The target was a sigma-70 family RNA polymerase sigma factor from Actinomycetes, and the sequence shown may be one domain of it.

Target sequence: MESPDELTRLALAARDGRDPWAVEDFVRAVQGDVWRLCAHLGDADRADDLAQDCFVRVLRSLRSFRGDAPVRPWLFTIVRRVVADDIRARQRRRREPVAPAAAV

Starting binder: MILERLRRAQRFVLRIIVRVAEALMEVMARSGDGGGAKEEFLERLLARLFREYFRIRRLIREARREARRHRHQ

Structure prediction before any mutation:
């Protein structure tokens, strides 16, 4: 008998919005792994910004998580997409003027 | 003392993140096609809060490194 992992149960609880502790516990449980994967796929200097972007996407996408497979592969798919988008954005930035980042 | 303050600050930021995330998910569910300006505002706020969260995480890691040096002496 293989138990469902606690992380997947936590993600479903966070998705359903009935337990304010679930979102907090989910973020706390995965933030280290997300950060480390961002550092590995991108680099350490960008890992904070990449992890930030990952969590925004994760929280936006959480309602689409079906729960019929472990959440960790689903999460890491999002991380890979965020890093890929960042690489493309950096390549575009080398060719275009710098965005007005300091305005706000 | 410093580590304790940092952990408290991180918990505080995370609690705000949760409230902003719940608001964002509610706006997305109610609109179906996005809330436009409200959704964008909540996303930008969420991004800034996560930036602070990971900044504090870095400070905590640095503080733990300091504590480990004391233990090895």
């Amino acid at each position: 008998m293989e138990s469902p992992d606690e992380l997947t149960r936590l993600a479903l609880a966070a998705r359903d919005g009935r337990d304010p502790w679930a979102v907090e516990d989910f973020v706390r449980a995965v933030q280290g792994d997300v950060w480390r994967l961002c550092a590995h796929l991108g680099d350490a200097d960008r890992a904070d910004d990449l992890a930030q972007d990952c969590f925004v996407r994760v929280l936006r996408s959480l309602r689409s998580f079906r729960g019929d497979a472990p959440v960790r592969p689903w999460l890491f798919t999002i991380v890979r997409r965020v890093v890929a988008d960042d690489i493309r954005a950096r390549q575009r930035r080398r060719r275009e003027p710098v965005a007005p980042a300091a305005a706000v | 003392m410093i580590l304790e303050r940092l952990r408290r600050a991180q918990r505080f930021v995370l609690r705000i993140i949760v409230r902003v995330a719940e608001a964002l998910m509610e706006v997305m569910a109610r609109s179906g096609d996005g809330g436009g300006a409200k959704e964008e505002f909540l996303e930008r706020l969420l991004a800034r809060l996560f930036r602070e969260y990971f900044r504090i995480r870095r400070l905590i890691r640095e503080a733990r490194r300091e504590a480990r040096r004391h233990r090895h002496q």

The structures described here were modelled and every verdict on binding was computed from them; nothing was measured, so whether any of these designs really binds is unknown.

## Step 1: A21V, A47M and R57F

Three substitutions were made together in the starting binder. A21, on helix 1, rested against the target's L59. A47, on helix 2, lay against the target's Q52. R57, further along helix 2, hydrogen-bonded to the target's Q31 and lay against its W35, with the like-charged R36 nearby.

The modelled interaction got weaker, and the starting design remained the current lead. V21 kept only a slight touch on L59. M47 reached V56 and made a hydrogen bond to Q52 through its own backbone. F57 still covered Q31 and W35 but had lost the hydrogen bond, which a phenylalanine side chain cannot make. That loss may have contributed, though the three changes cannot be separated.

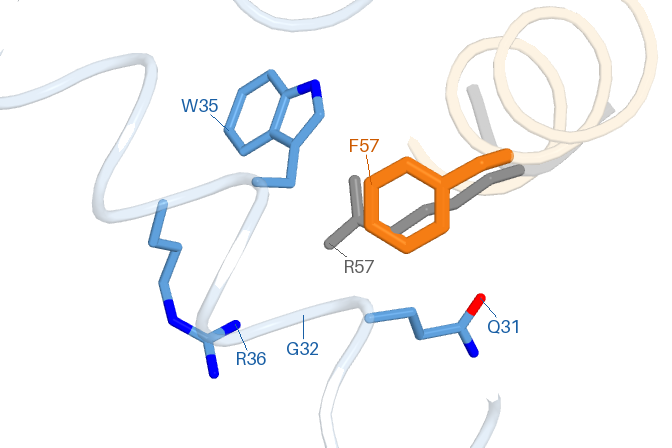
Close-up of R57F, with the old side chain in gray, the new one in orange and the target's Q31, G32, W35 and R36 in blue. In every panel, a dashed line is a polar contact in that particular model; some don't hold up in repeat predictions, and the text doesn't count them.

## Step 2: R58E

R58, on helix 2 of the binder, formed a salt bridge with the target's D48. This substitution replaced its positive charge with a negative one.

The change was strongly disfavored by the calculation, and R58 stayed. E58 held no steady contact with the target. Elsewhere, the binder's R15 came away from the target's W21, and L46 from V56. The likely reason is charge: glutamate would be repelled by D48, where arginine had been attracted.

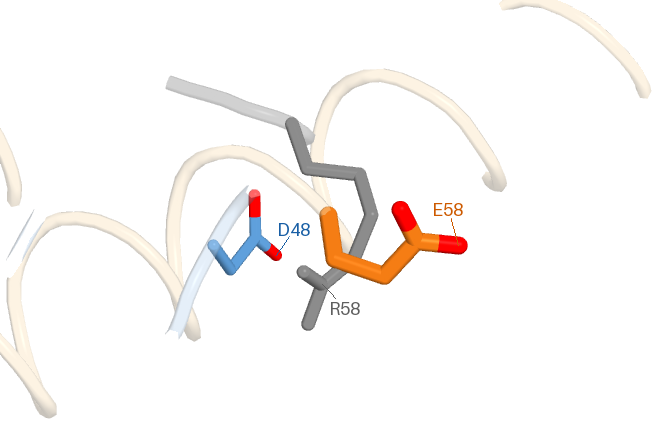
Close-up of R58E beside the target's D48.

## Step 3: E43A

E43, on helix 2, both lay against the target's R60 and paired with it through a salt bridge. Alanine removed the charge and most of the side chain.

By the model, the new design was more likely to bind, and A43 was carried forward in the current lead. A43 still touched R60, and the binder's E39 now packed against that arginine as well as pairing with it. The binder's R15 lost its contact with W21. Giving up a salt bridge would not normally be expected to help; perhaps E39 already met much of R60's need for a negative partner.

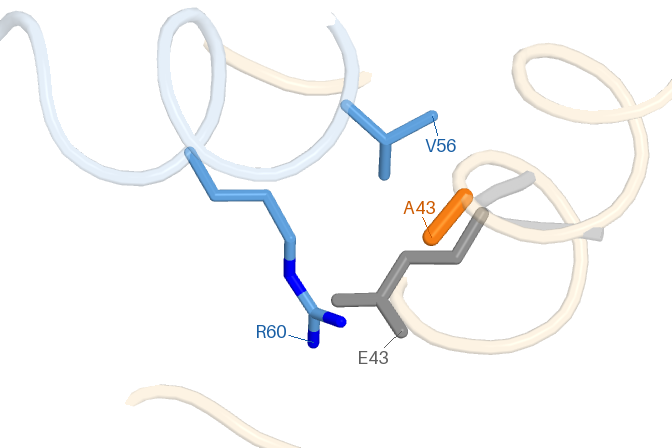
Close-up of E43A with the target's V56 and R60.

## Step 4: E39H

In the current lead, E39 on helix 2 lay along the target's R60 and formed a salt bridge with it. Histidine was tried in its place.

Predicted binding was far weaker, so E39 was kept. H39 made a hydrogen bond to R60, but the salt bridge was gone, and neighboring A43 lost its contact with the same arginine. Histidine carries no negative charge, which probably made it a poor partner for R60.

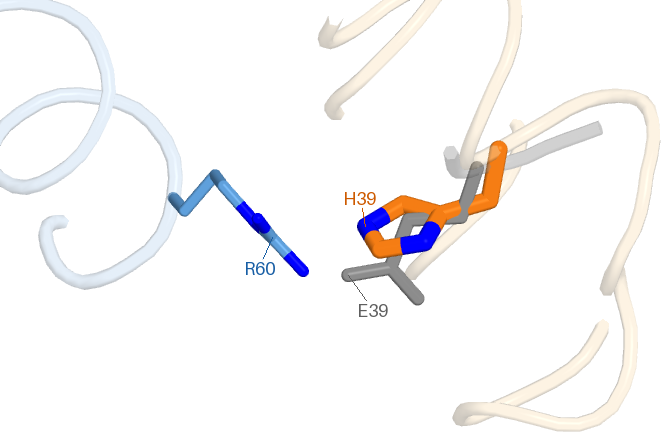
Close-up of E39H with the target's R60.

## Step 5: R11K, R51H and F54I

These substitutions also came as a set. R11, on helix 1, only grazed the target's R28. R51, on helix 2, had a salt bridge with D49 and a hydrogen bond to Q52. F54, also on helix 2, was the most embedded of the three, set among the target's Q31, W35, D48, A51 and F55.

The triple variant was far inferior by the score, and none of it was retained. The model did not place the three new side chains reliably, so there are no new contacts to compare. Isoleucine lacks the broad aromatic face of phenylalanine, which may have mattered at position 54, but the blame cannot be assigned to any one change.

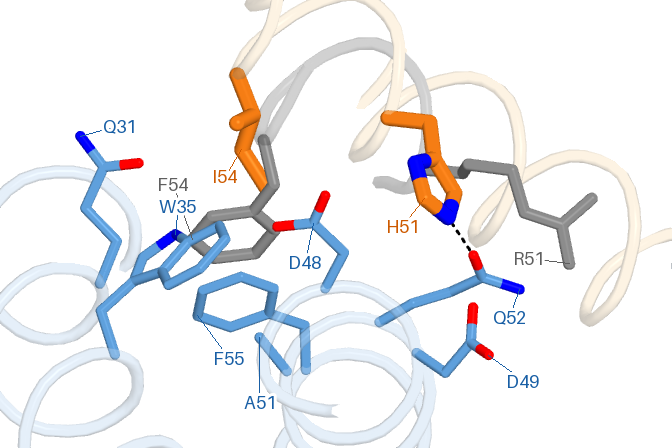
Close-up of F54I and R51H with the target's Q31, W35, D48, D49, A51, Q52 and F55.

## Step 6: A43L

A43, the alanine introduced on helix 2, rested against the target's R60. Leucine offered a larger nonpolar side chain at the same place.

The calculation disfavored it, and the current lead kept A43. L43 still lay on R60, while E39 lost its packing there. That is a small difference, and the contacts do not really explain the result.

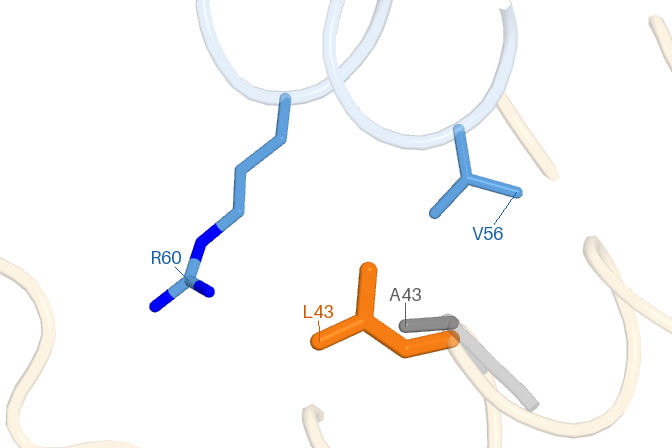
Close-up of A43L with the target's V56 and R60.

## Step 7: M28Y

M28, near the end of helix 1, lay against the target's R60 and hydrogen-bonded to R63 through its own backbone. Tyrosine put a bulky ring there.

The variant was much less likely to bind, by the model, and M28 stayed. Y28 packed against R63 but no longer against R60. E39 also lost its packing on R60, and the binder's R51 lost its salt bridge with D49. A rigid aromatic ring may have suited this spot less well than methionine's slim, flexible chain.

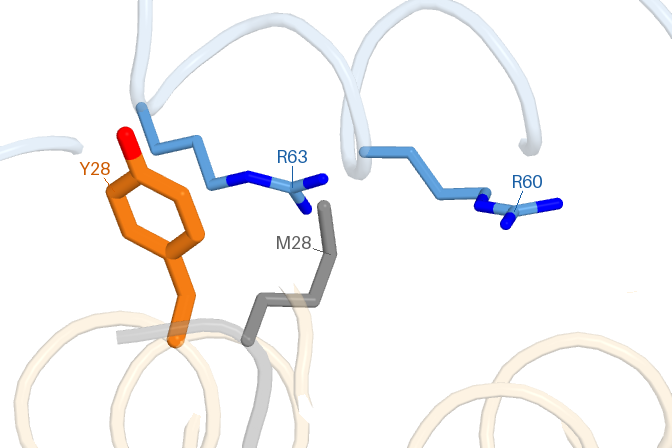
Close-up of M28Y with the target's R60 and R63.

## Step 8: L14A

L14, on helix 1, lay across the target's E24, V27 and R28. Alanine cut its side chain back to a single methyl group.

The modelled interaction became much weaker, and L14 was retained. A14 had no lasting contact with the target. V18 lost V23, while A21 and L46 both lost L59; the gains, M25 against the target's R15 and M28 against R63, did not make up for this in the score. Alanine was probably too short to fill the space leucine had occupied.

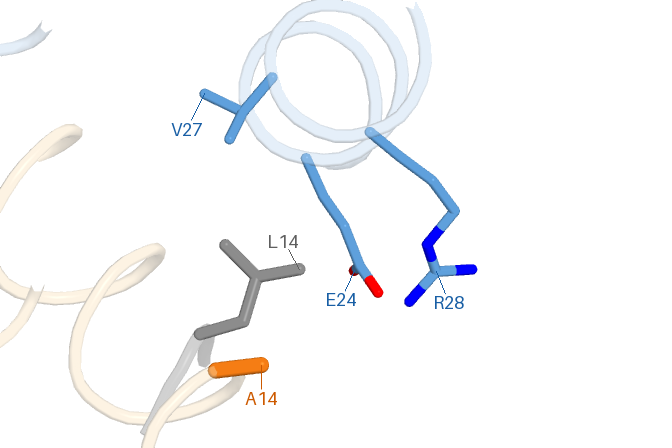
Close-up of L14A with the target's E24, V27 and R28.

## Step 9: E40W

E40, on helix 2, formed a salt bridge with the target's R60. The substitution exchanged it for a large, uncharged tryptophan.

Predicted binding was weaker, and the current lead did not change. W40 made no stable contact with the target, A21 lost L59, and E39 lost its packing on R60. Tryptophan cannot replace a negative charge beside an arginine, which is the likeliest explanation.

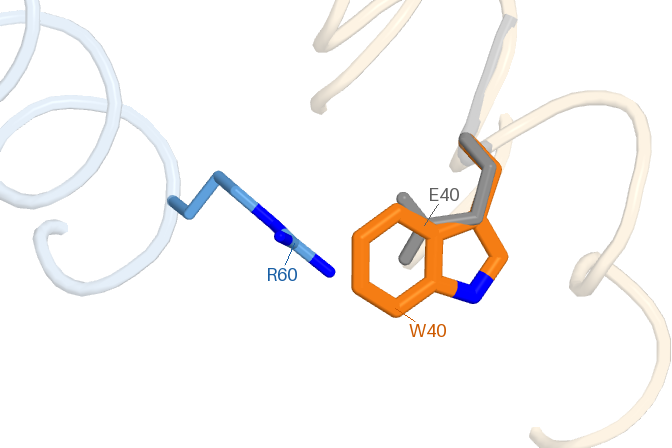
Close-up of E40W with the target's R60.

## Step 10: E39Y

Position 39 was tested again. Its glutamate still packed against the target's R60 and formed a salt bridge with it; tyrosine would bring an aromatic ring and a hydroxyl group.

The result was far inferior by the score, and E39 remained. Y39 did both pack on R60 and hydrogen-bond to it. The binder's R61 gained W35, but A21, L46 and A47 lost L59, V56 and Q52 respectively. As with histidine, contact with R60 persisted without a negative charge, and that missing charge is the probable cost.

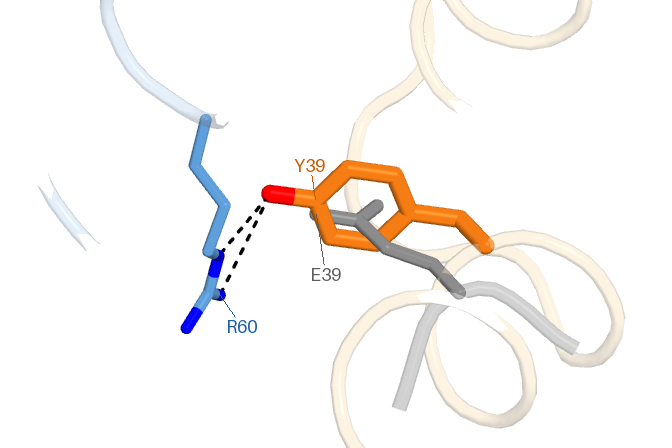
Close-up of E39Y with the target's R60.

## Step 11: R58H

R58, still paired with the target's D48, was replaced by histidine, which is shorter and often uncharged.

The calculation disfavored this too, though less severely than it had glutamate. R58 was kept. H58 made no steady contact with the target. Loss of a dependable positive charge facing D48 would account for both results at this position.

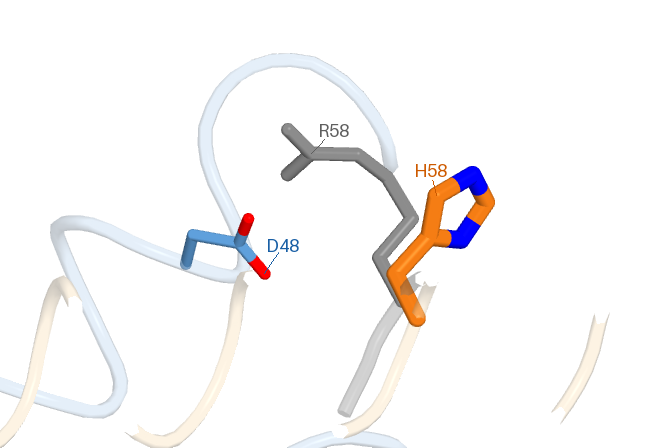
Close-up of R58H with the target's D48.

## Step 12: V18G

V18, in the middle of helix 1, packed against the target's V23 and E24. Glycine removed the side chain altogether.

Predicted binding was stronger, and G18 joined A43 in the current lead. G18 had only a slight touch on V23, while A21 now packed there. Against that, L46 lost V56 and R51 lost its salt bridge with D49. The smaller residue may have let A21 sit closer to V23, but the contacts alone do not explain the gain, especially as glycine tends to loosen helices.

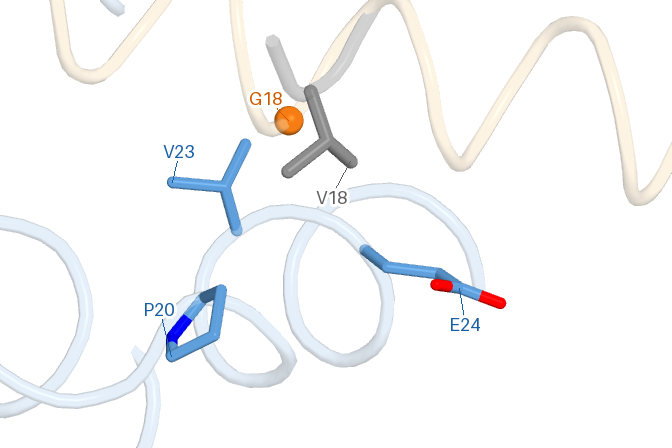
Close-up of V18G with the target's P20, V23 and E24.

## Step 13: L14N

L14 again covered the target's E24, V27 and R28. Asparagine is of similar size but polar.

The modelled interaction weakened, and L14 stayed. The side chain of N14 hydrogen-bonded to the backbone of E24 and still touched E24 and V27, but contact with R28 was lost. The binder's Y53 gained V27. A polar group was probably a poorer match for nonpolar V27 than leucine had been.

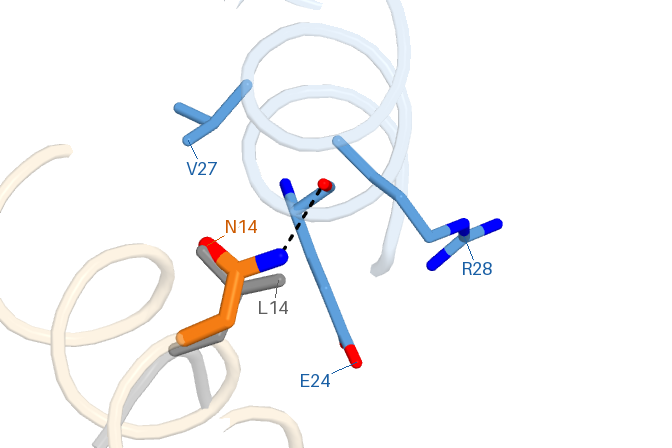
Close-up of L14N with the target's E24, V27 and R28.

## Step 14: E22L, A47S and F50Y

E22, on helix 1, lay against the target's P20. A47, on helix 2, lightly touched Q52 and V56. F50, one turn along, was surrounded by V27, Q52, F55 and L59. All three were changed at once.

The combination was far less likely to bind, by the model, and was dropped. L22 kept P20 and added V23, S47 made a backbone hydrogen bond to Q52, and Y50 touched the same four residues as F50. A21 lost V23. Tyrosine's added hydroxyl may have been unwelcome in a largely nonpolar setting, but the set does not show which change did the harm.

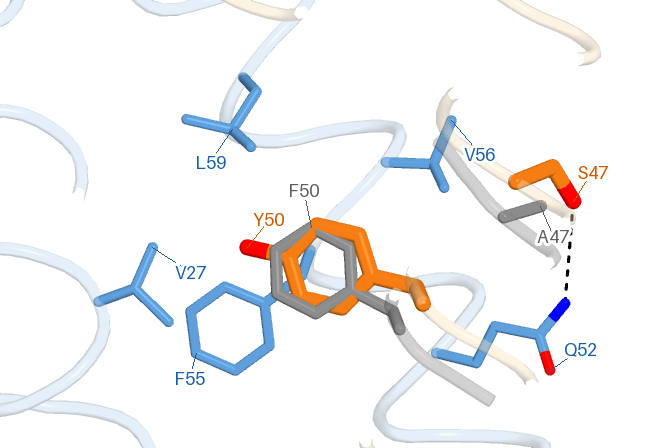
Close-up of F50Y and A47S with the target's V27, Q52, F55, V56 and L59.

## Step 15: L14V, E22I and E39W

Here L14 covered the target's E24, V27 and R28, E22 touched P20, and E39 held its salt bridge with R60. Each was replaced by an uncharged, largely nonpolar residue.

The triple variant was inferior by the score, leaving the current lead in place. V14 lost R28, I22 spread over G17, D19 and P20, and W39 packed on R60 without the salt bridge. The binder's R19 gained P20 and M25 gained R63, while A43 lost R60. The lost charge pairing at R60 is a plausible contributor, not a proven one.

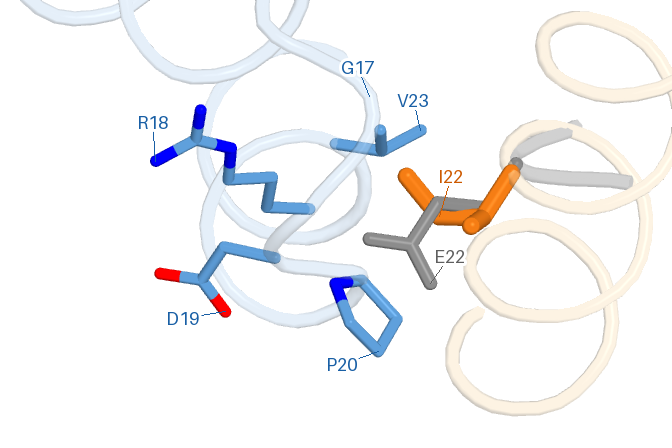
Close-up of E22I with the target's G17, R18, D19, P20 and V23.

## Step 16: A47I, F50Y and R61E

A47 lightly touched the target's Q52 and V56, F50 sat among V27, Q52, F55 and L59, and R61, late in helix 2, brushed W35.

Predicted binding fell sharply, and all three substitutions were discarded. I47 packed on V56, Y50 kept only Q52 and F55, and E61 made no steady contact. E22 gained V23, but L14 lost E24 and V27, and A21 lost V23. The tyrosine's polarity may again have counted against it, though its partners could equally be responsible.

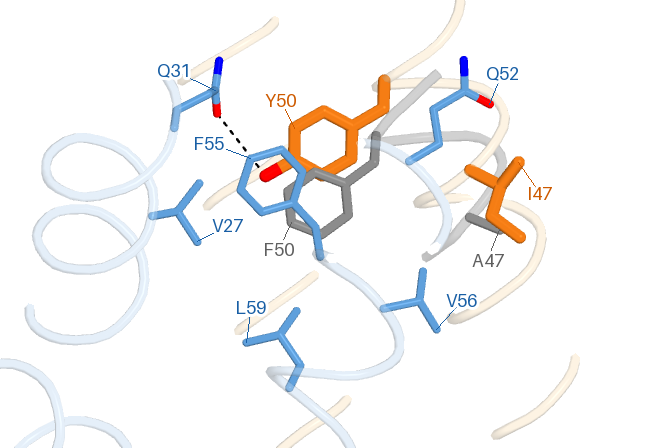
Close-up of F50Y and A47I with the target's V27, Q31, Q52, F55, V56 and L59.

## Step 17: M28Q, A43L and Y53F

M28 and A43 both rested on the target's R60, and Y53, on helix 2, lay against Q31. The set gave position 28 a polar side chain, returned leucine to position 43, and removed the hydroxyl from position 53.

The calculation favored the combination, and all three entered the current lead. The side chain of Q28 hydrogen-bonded to the backbone of R60 and packed on R63. L43 stayed on R60, F53 stayed on Q31, and M25 gained the target's R15, although E39 lost its salt bridge. Glutamine is flexible and polar, so it could plausibly serve both arginines. A43L had scored worse alone, before V18G was present, so its effect may depend on its surroundings; the credit cannot be divided.

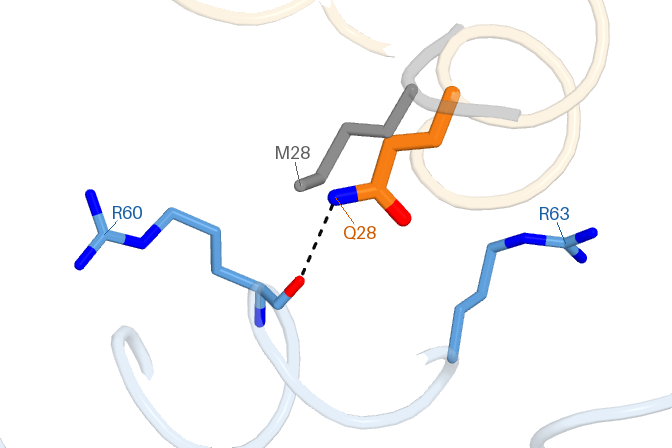
Close-up of M28Q with the target's R60 and R63.

## The overall best

The design from step 17 was the best of the run, and its predicted binding was far stronger than that of the starting binder. It differed from the start by V18G, M28Q, E43L and Y53F.

Final binder: MILERLRRAQRFVLRIIGRVAEALMEVQARSGDGGGAKEEFLLRLLARLFREFFRIRRLIREARREARRHRHQ

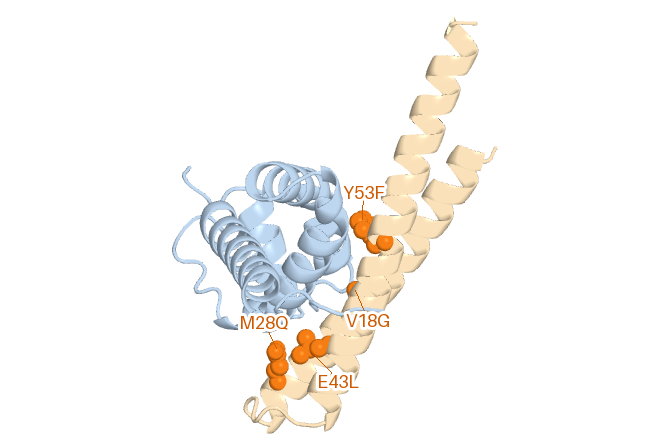
The whole final complex, with the target in pale blue, the binder in pale orange and the side chains that differ from the start shown as orange spheres.

## What this target wants from a binder

The predictions favor two helices with a nonpolar core and well-placed charges at its edges. On helix 1, position 14 wants leucine, covering the target's E24, V27 and R28: alanine and asparagine each scored worse alone, and valine did so within a set. Position 18 favored glycine over valine. Position 28 disfavored tyrosine, while glutamine appeared in a favored set.

On helix 2, F50 and F54 fill the nonpolar surface around the target's F55. Keeping phenylalanine at both is the cautious choice, since their replacements were tested only in losing combinations. F53, against Q31, is acceptable in the final set, but its own effect is unknown. R57 contacts Q31 and W35, and its replacement was likewise tested only in company.

Charge gives the clearest lesson. Position 58 wants arginine opposite the target's D48; histidine was worse and glutamate much worse. Around R60, the model favored keeping glutamate at 39 and 40, even though the final model no longer showed the salt bridge from E39. Position 43 did not need its negative charge: alanine improved on glutamate, and leucine's value depended on context.

The things to avoid are a negative charge facing D48, uncharged replacements for E39 or E40, and a shortened or polar side chain at position 14. A new contact is not enough by itself: several disfavored variants gained one.